Target, a bacterial protein containing a HicB-like antitoxin domain: MPSSYSYSVILEPQEGGGFTVLVPALPEVVTEGDTEQEALANAEEAIRAVLAYRRDQGRAPPSDAHPEIRYVTVAA

Starting binder, a nanobody (VHH) of 116 residues: QLQLVESGGGLVQAGGSMRLSCAASGSISNIFMGWHRQAPGKQRELVAAIKGFITLYDDSVKGRFTISRDNTKNTVYLQMNSLKVEDTAVYYCARLDIEEGPEWYWGQGTQVTVSS

The predicted pose of the binder on its target:
């Protein structure tokens, strides 16, 4: 087993400060933080909890989703 | 060892609602608390979990189930709405303390039966 796993996260700024965190490879995670540092720390904790649950199920940690950002323009 | 006592299960008609409670013998403020379920002949699955600002939900229950906690009573709640026959299972209150190991631990369980 690898000694660590890395997952892409998406930080969505909140009105008023702070961030919501999305983890594309692990959609169970719903978390946030008041700063980027706090949001990432909360995401790490949540990811570890989900991986523990999946391991109890006999499921291996997934590969990262490698999300890509694109822009789509629509007429107003 | 944190002891967990589940209550609130029973028989309910499809489309109905039910609230499960889990009383812990000590503080739950710094650990994941939540619910897993197991139907006969199936593997146990995560339903929902909570720690601080972190919540986890299985996709099959998002929008229908809500997890909450009361740290002053060391109690976790699962509000289950729009229940389906597929939700029939033994529901286990569960905890995870990552510092002691990355494994979920369960209580005794409470039966939830959803009839059509």

The site on the target has a loop part, mainly P27 to E32, and a helical part running from N42 to Q57. The helical surface offers nonpolar side chains (A46, A49, V50 and A52) and the aromatic Y53, interspersed with the charged E45, R48, R55 and D56. Residues are numbered sequentially along each chain, not by an antibody scheme.

All structures and effects on binding are computed rather than measured, and they may be mistaken. Each variant is built on and compared with the reference, the best design so far. The first reference is the starting design, which cannot be placed reliably on the target.

## Variant 1: position 51

The mutation is K to R at position 51, in the binder's CDR2, where the lysine has no assignable contacts. The variant is predicted to bind worse. Its pose is also uncertain, but keeping the positive charge appears insufficient to replace lysine.

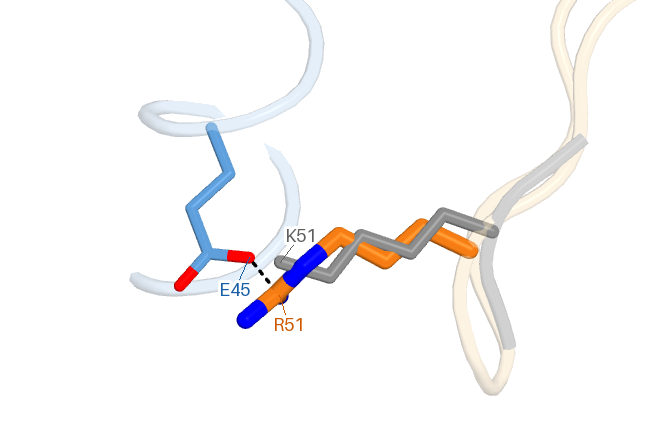
K to R at position 51 with target E45; in the close-ups, the old side chain is gray, the new one orange and target residues blue. Here and below, any dashes link polar atoms that lie close in one sampled model; only those that persist from model to model count as bonds in the text.

## Variant 2: position 51

K to F at position 51 exchanges the same lysine for an uncharged aromatic ring. Predicted binding is reduced. Neither design has a dependable pose, so contacts cannot explain the difference.

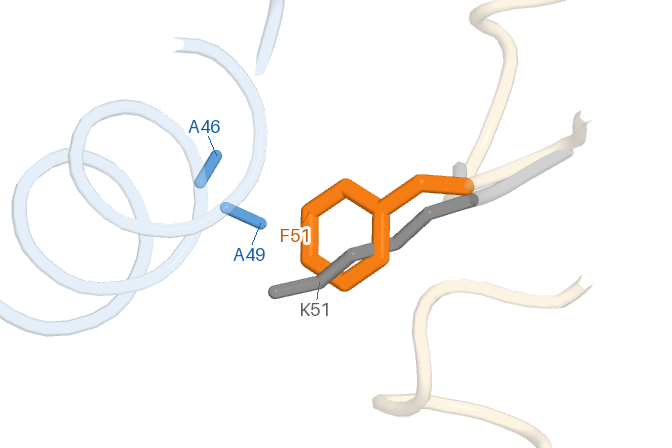
K to F at position 51 with target A46 and A49, the old binder overlaid on the new pose.

## Variant 3: positions 54 and 104

I to S at position 54 in CDR2 comes with W to L at position 104 in CDR3; the partners of both original residues are unknown. The pair is predicted to be deleterious. No reliable pose emerges. Both mutations remove nonpolar surface, but their effects cannot be separated.

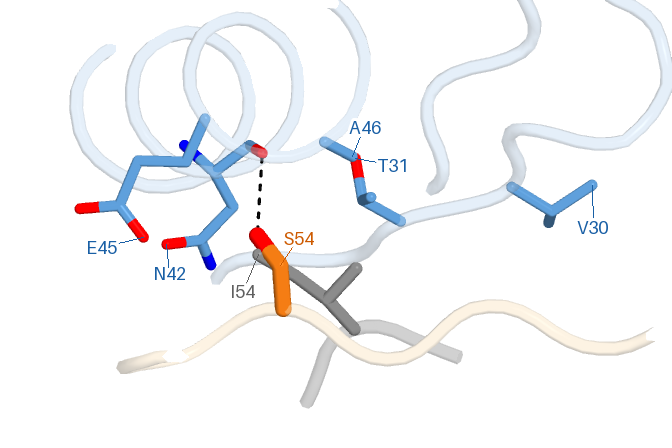
I to S at position 54 with target V30, T31, N42, E45 and A46.

## Variant 4: position 51

K to A at position 51 trims the lysine to a methyl group. This variant underperforms in silico. Although its placement is unresolved, the result suggests that the lysine's length or charge contributes something.

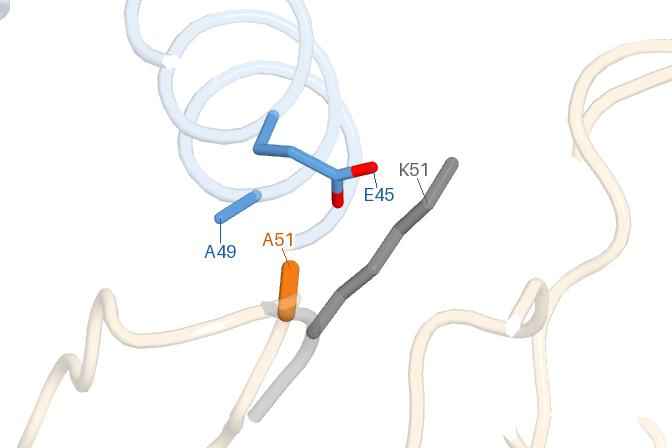
K to A at position 51 with target E45 and A49, the old binder overlaid on the new pose.

## Variant 5: position 32

In CDR1, F to Q at position 32 replaces a ring of undetermined contacts with a flexible polar amide. The mutation is predicted to be harmful. Loss of the flat ring may be the cause, though no trustworthy pose supports this.

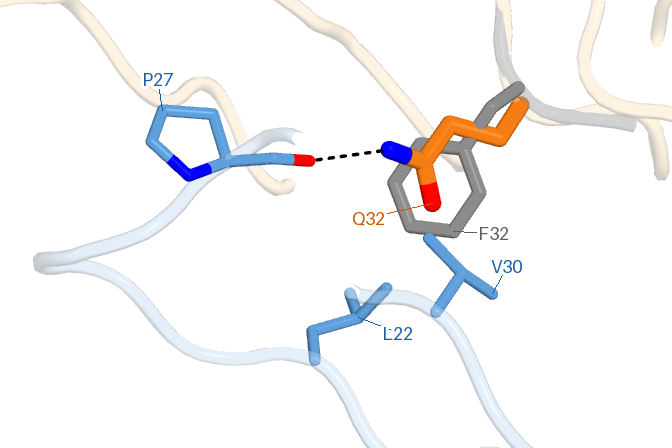
F to Q at position 32 with target L22, P27 and V30, the old binder overlaid on the new pose.

## Variant 6: position 51

K to Y at position 51 puts a hydroxyl-bearing ring in place of the lysine. The variant is predicted to bind worse, and its contacts are unresolved. With arginine, phenylalanine, alanine and tyrosine all falling short, the position seems to prefer a side chain that is both slender and positive.

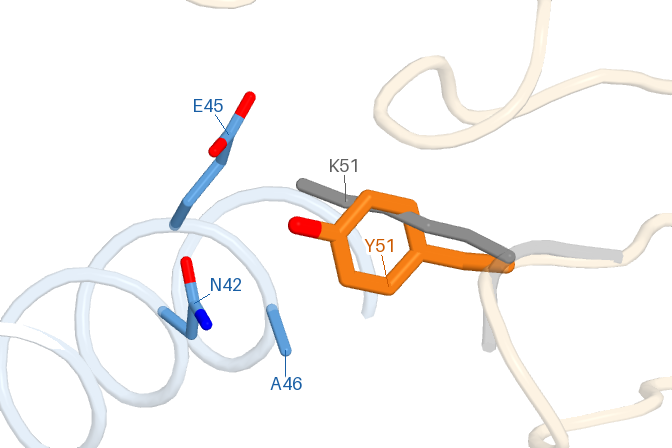
K to Y at position 51 with target N42, E45 and A46, the old binder overlaid on the new pose.

## Variant 7: position 55

T to I at position 55 removes the hydroxyl of a CDR2 threonine whose partners are undefined. The change is predicted to be neutral and is not carried forward. The pose stays uncertain, but the hydroxyl seems dispensable in this background.

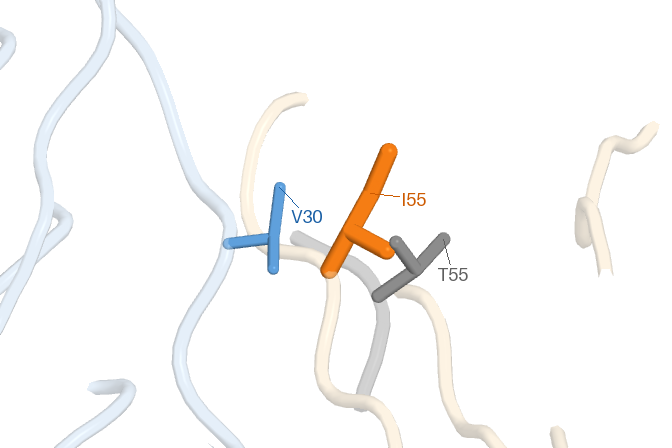
T to I at position 55 with target V30.

## Variant 8: position 103

E to Q at position 103 removes the charge from a CDR3 glutamate with no established contacts, while nearly preserving its shape. Predicted binding is reduced. The charge may therefore matter, although no partner for it can be identified.

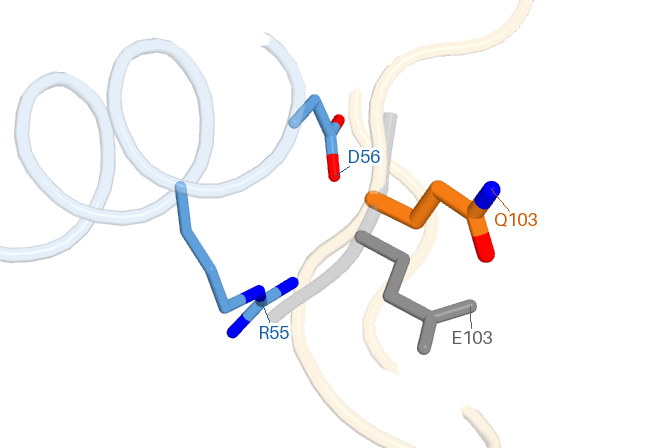
E to Q at position 103 with target R55 and D56.

## Variant 9: position 56

L to Y at position 56 enlarges a CDR2 side chain whose surroundings are uncertain. The variant underperforms in silico. Tyrosine may be too bulky or too polar here, but there is no dependable pose to check against.

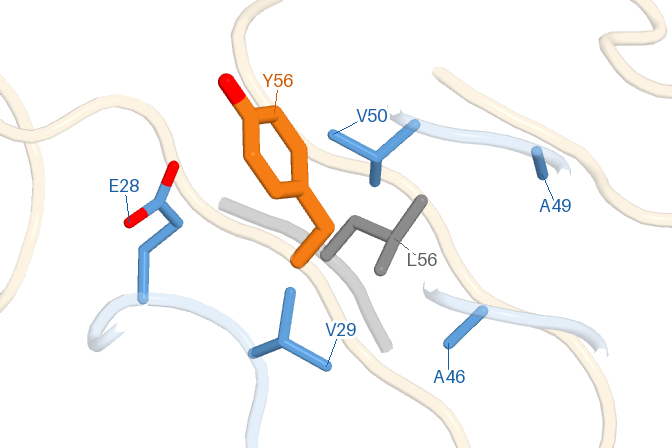
L to Y at position 56 with target E28, V29, A46, A49 and V50.

## Variant 10: positions 32 and 102

F to N at position 32 is combined with P to E at position 102 in CDR3, neither original residue having defined contacts. Together they are predicted to be harmful, and the starting design remains the reference. The pose is unresolved. Losing the ring at position 32 echoes variant 5, but this comparison isolates neither mutation.

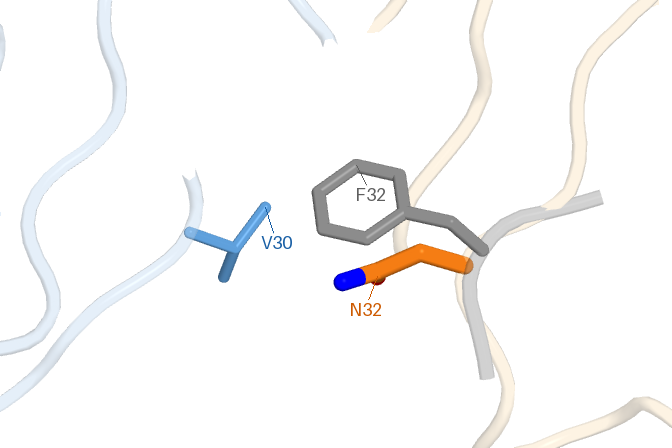
F to N at position 32 with target V30, the old binder overlaid on the new pose.

## Variant 11: position 98

I to L at position 98 moves a branch point one carbon outward in a CDR3 residue with no assignable contacts. The variant is predicted to bind far better and becomes the reference.

The binder now adopts a well-defined pose, with its L98 resting against target R48. Arginine has a nonpolar stem beneath its charged tip, and leucine may fit against it more comfortably. Moving the branch away from the backbone could also let CDR3 take a more suitable shape; the contact alone hardly explains so large an effect.

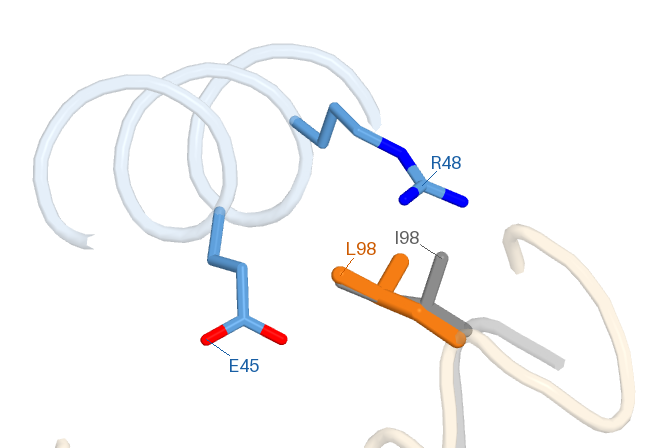
I to L at position 98 with target E45 and R48.

## Variant 12: position 104

The mutation is W to D at position 104. In the reference, this tryptophan lies against target A52 and Y53 and hydrogen bonds to the backbone of target A49. Predicted binding is sharply reduced, and the binder no longer has a reliable pose. A small, charged aspartate probably cannot cover this largely nonpolar patch and is costly to bury there.

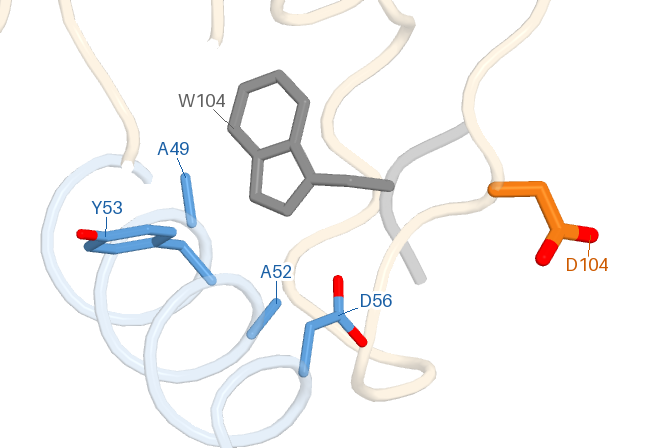
W to D at position 104 with target A49, A52, Y53 and D56, the variant overlaid on the earlier design's pose.

## Variant 13: position 53

F to V at position 53 shrinks a CDR2 residue that touches the target through a hydrogen bond from its backbone to T31. The variant outperforms the reference in silico and replaces it. The valine sits against target E32. The phenyl ring had no packing partner on the target, so a compact side chain plausibly suits this end of the target loop better.

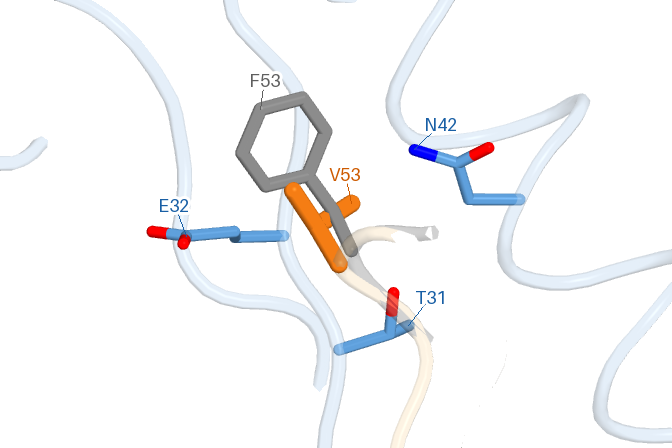
F to V at position 53 with target T31, E32 and N42.

## Variant 14: position 102

P to E at position 102 is now made alone, replacing a proline that only grazes target A52 and R55. The mutation is predicted to be beneficial and is carried forward.

The glutamate forms salt bridges with target R48 and R55, and the backbone of binder L98 gains a hydrogen bond to target R48. Charge complementarity is the likely reason for the gain. The poorer showing of variant 10 may thus reflect its asparagine at position 32, or its different background.

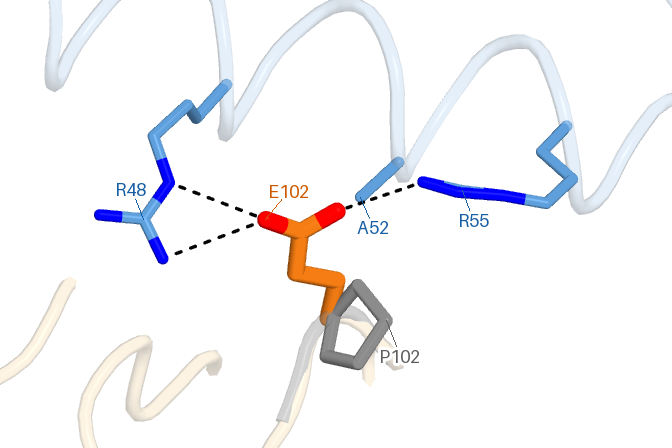
P to E at position 102 with target R48, A52 and R55.

## Variant 15: position 32

F to H at position 32 alters a ring that now rests on target E45 and A49. Predicted binding is essentially unchanged, and the reference keeps its phenylalanine.

Histidine retains that packing and adds a hydrogen bond to target E45, against which binder K51 also settles. Meanwhile, binder L56 loses contact with target A46, and the backbone bond from binder L98 to target R48 disappears. These gains and losses may cancel.

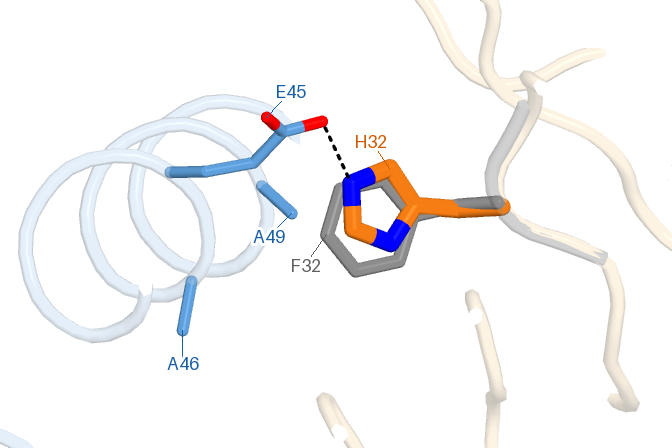
F to H at position 32 with target E45, A46 and A49.

## Variant 16: position 32

F to K at position 32 substitutes a flexible, positive chain for the ring lying on target E45 and A49. The mutation is predicted to be strongly deleterious, and the pose becomes uncertain. Although lysine could in principle pair with target E45, shape seems to matter more: histidine keeps a flat ring and is tolerated, whereas glutamine and lysine are not.

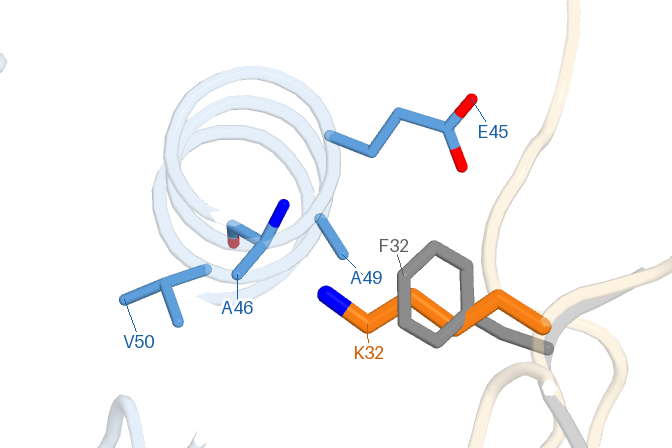
F to K at position 32 with target E45, A46, A49 and V50, the variant overlaid on the earlier design's pose.

## Variant 17: positions 55 and 104

T to F at position 55 is paired with W to F at position 104. The threonine hydrogen bonds to the backbone of target V30 through both its backbone and its hydroxyl. The tryptophan covers target A52 and Y53 and bonds to the backbone of target A49. Predicted binding is improved, and both mutations are kept.

Binder F55 preserves the backbone pairing with target V30 and adds packing on it, while binder F104 lies against target Y53 and D56. Elsewhere, binder A49 meets target Y53, and binder K51 packs against target E45. Binder L46 leaves target E28 and shifts its backbone hydrogen bond from target Y53 to Q57, which loses its bond to the backbone of binder R44. Better nonpolar packing may outweigh the lost side-chain hydrogen bonds, but neither mutation can be credited alone.

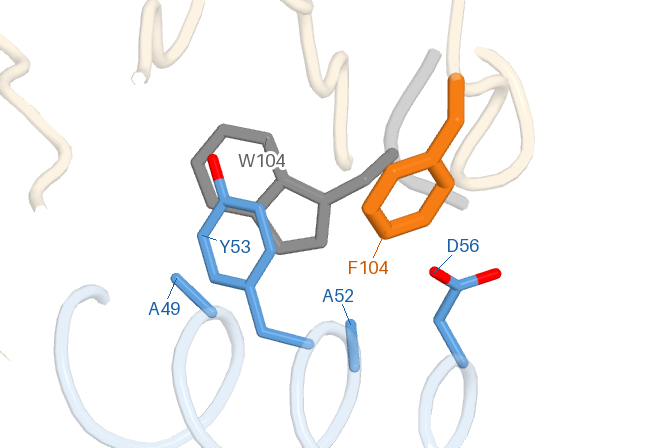
W to F at position 104 with target A49, A52, Y53 and D56.

## The final design and what the target favors

Variant 17 ranks highest overall: QLQLVESGGGLVQAGGSMRLSCAASGSISNIFMGWHRQAPGKQRELVAAIKGVIFLYDDSVKGRFTISRDNTKNTVYLQMNSLKVEDTAVYYCARLDLEEGEEFYWGQGTQVTVSS

It differs from the start by carrying V53, F55, L98, E102 and F104. It has a confidently modelled interface and is predicted to bind far better than the starting design.

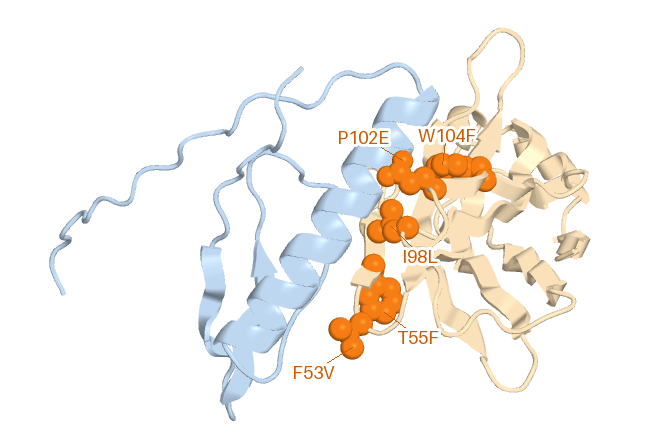
The final complex, with the target pale blue, the binder pale orange and side chains that differ from the start as orange spheres.

Along the target's helical surface, the predictions favor nonpolar and aromatic cover. This means leucine rather than isoleucine at binder position 98 against target R48 and A49, a flat ring at position 32 over target E45 and A49, and an aromatic residue at position 104 against target Y53. Binder I54, L56 and L96 extend this cover, and framework residues H36 and L46 help enclose target Y53.

Along the target loop, the favored arrangement pairs the backbones of binder F55 and Y57 with target V30 and E28, respectively, beside a compact residue at binder position 53. Charges are favored where they meet a partner: in the final model, binder K51 forms a salt bridge with target E45, and binder E102 with target R55.

The predictions argue most strongly against lysine at binder position 32 and aspartate at position 104, each of which trades a packed ring for a charge. They also disfavor replacing binder K51, enlarging L56 to tyrosine or neutralizing E103.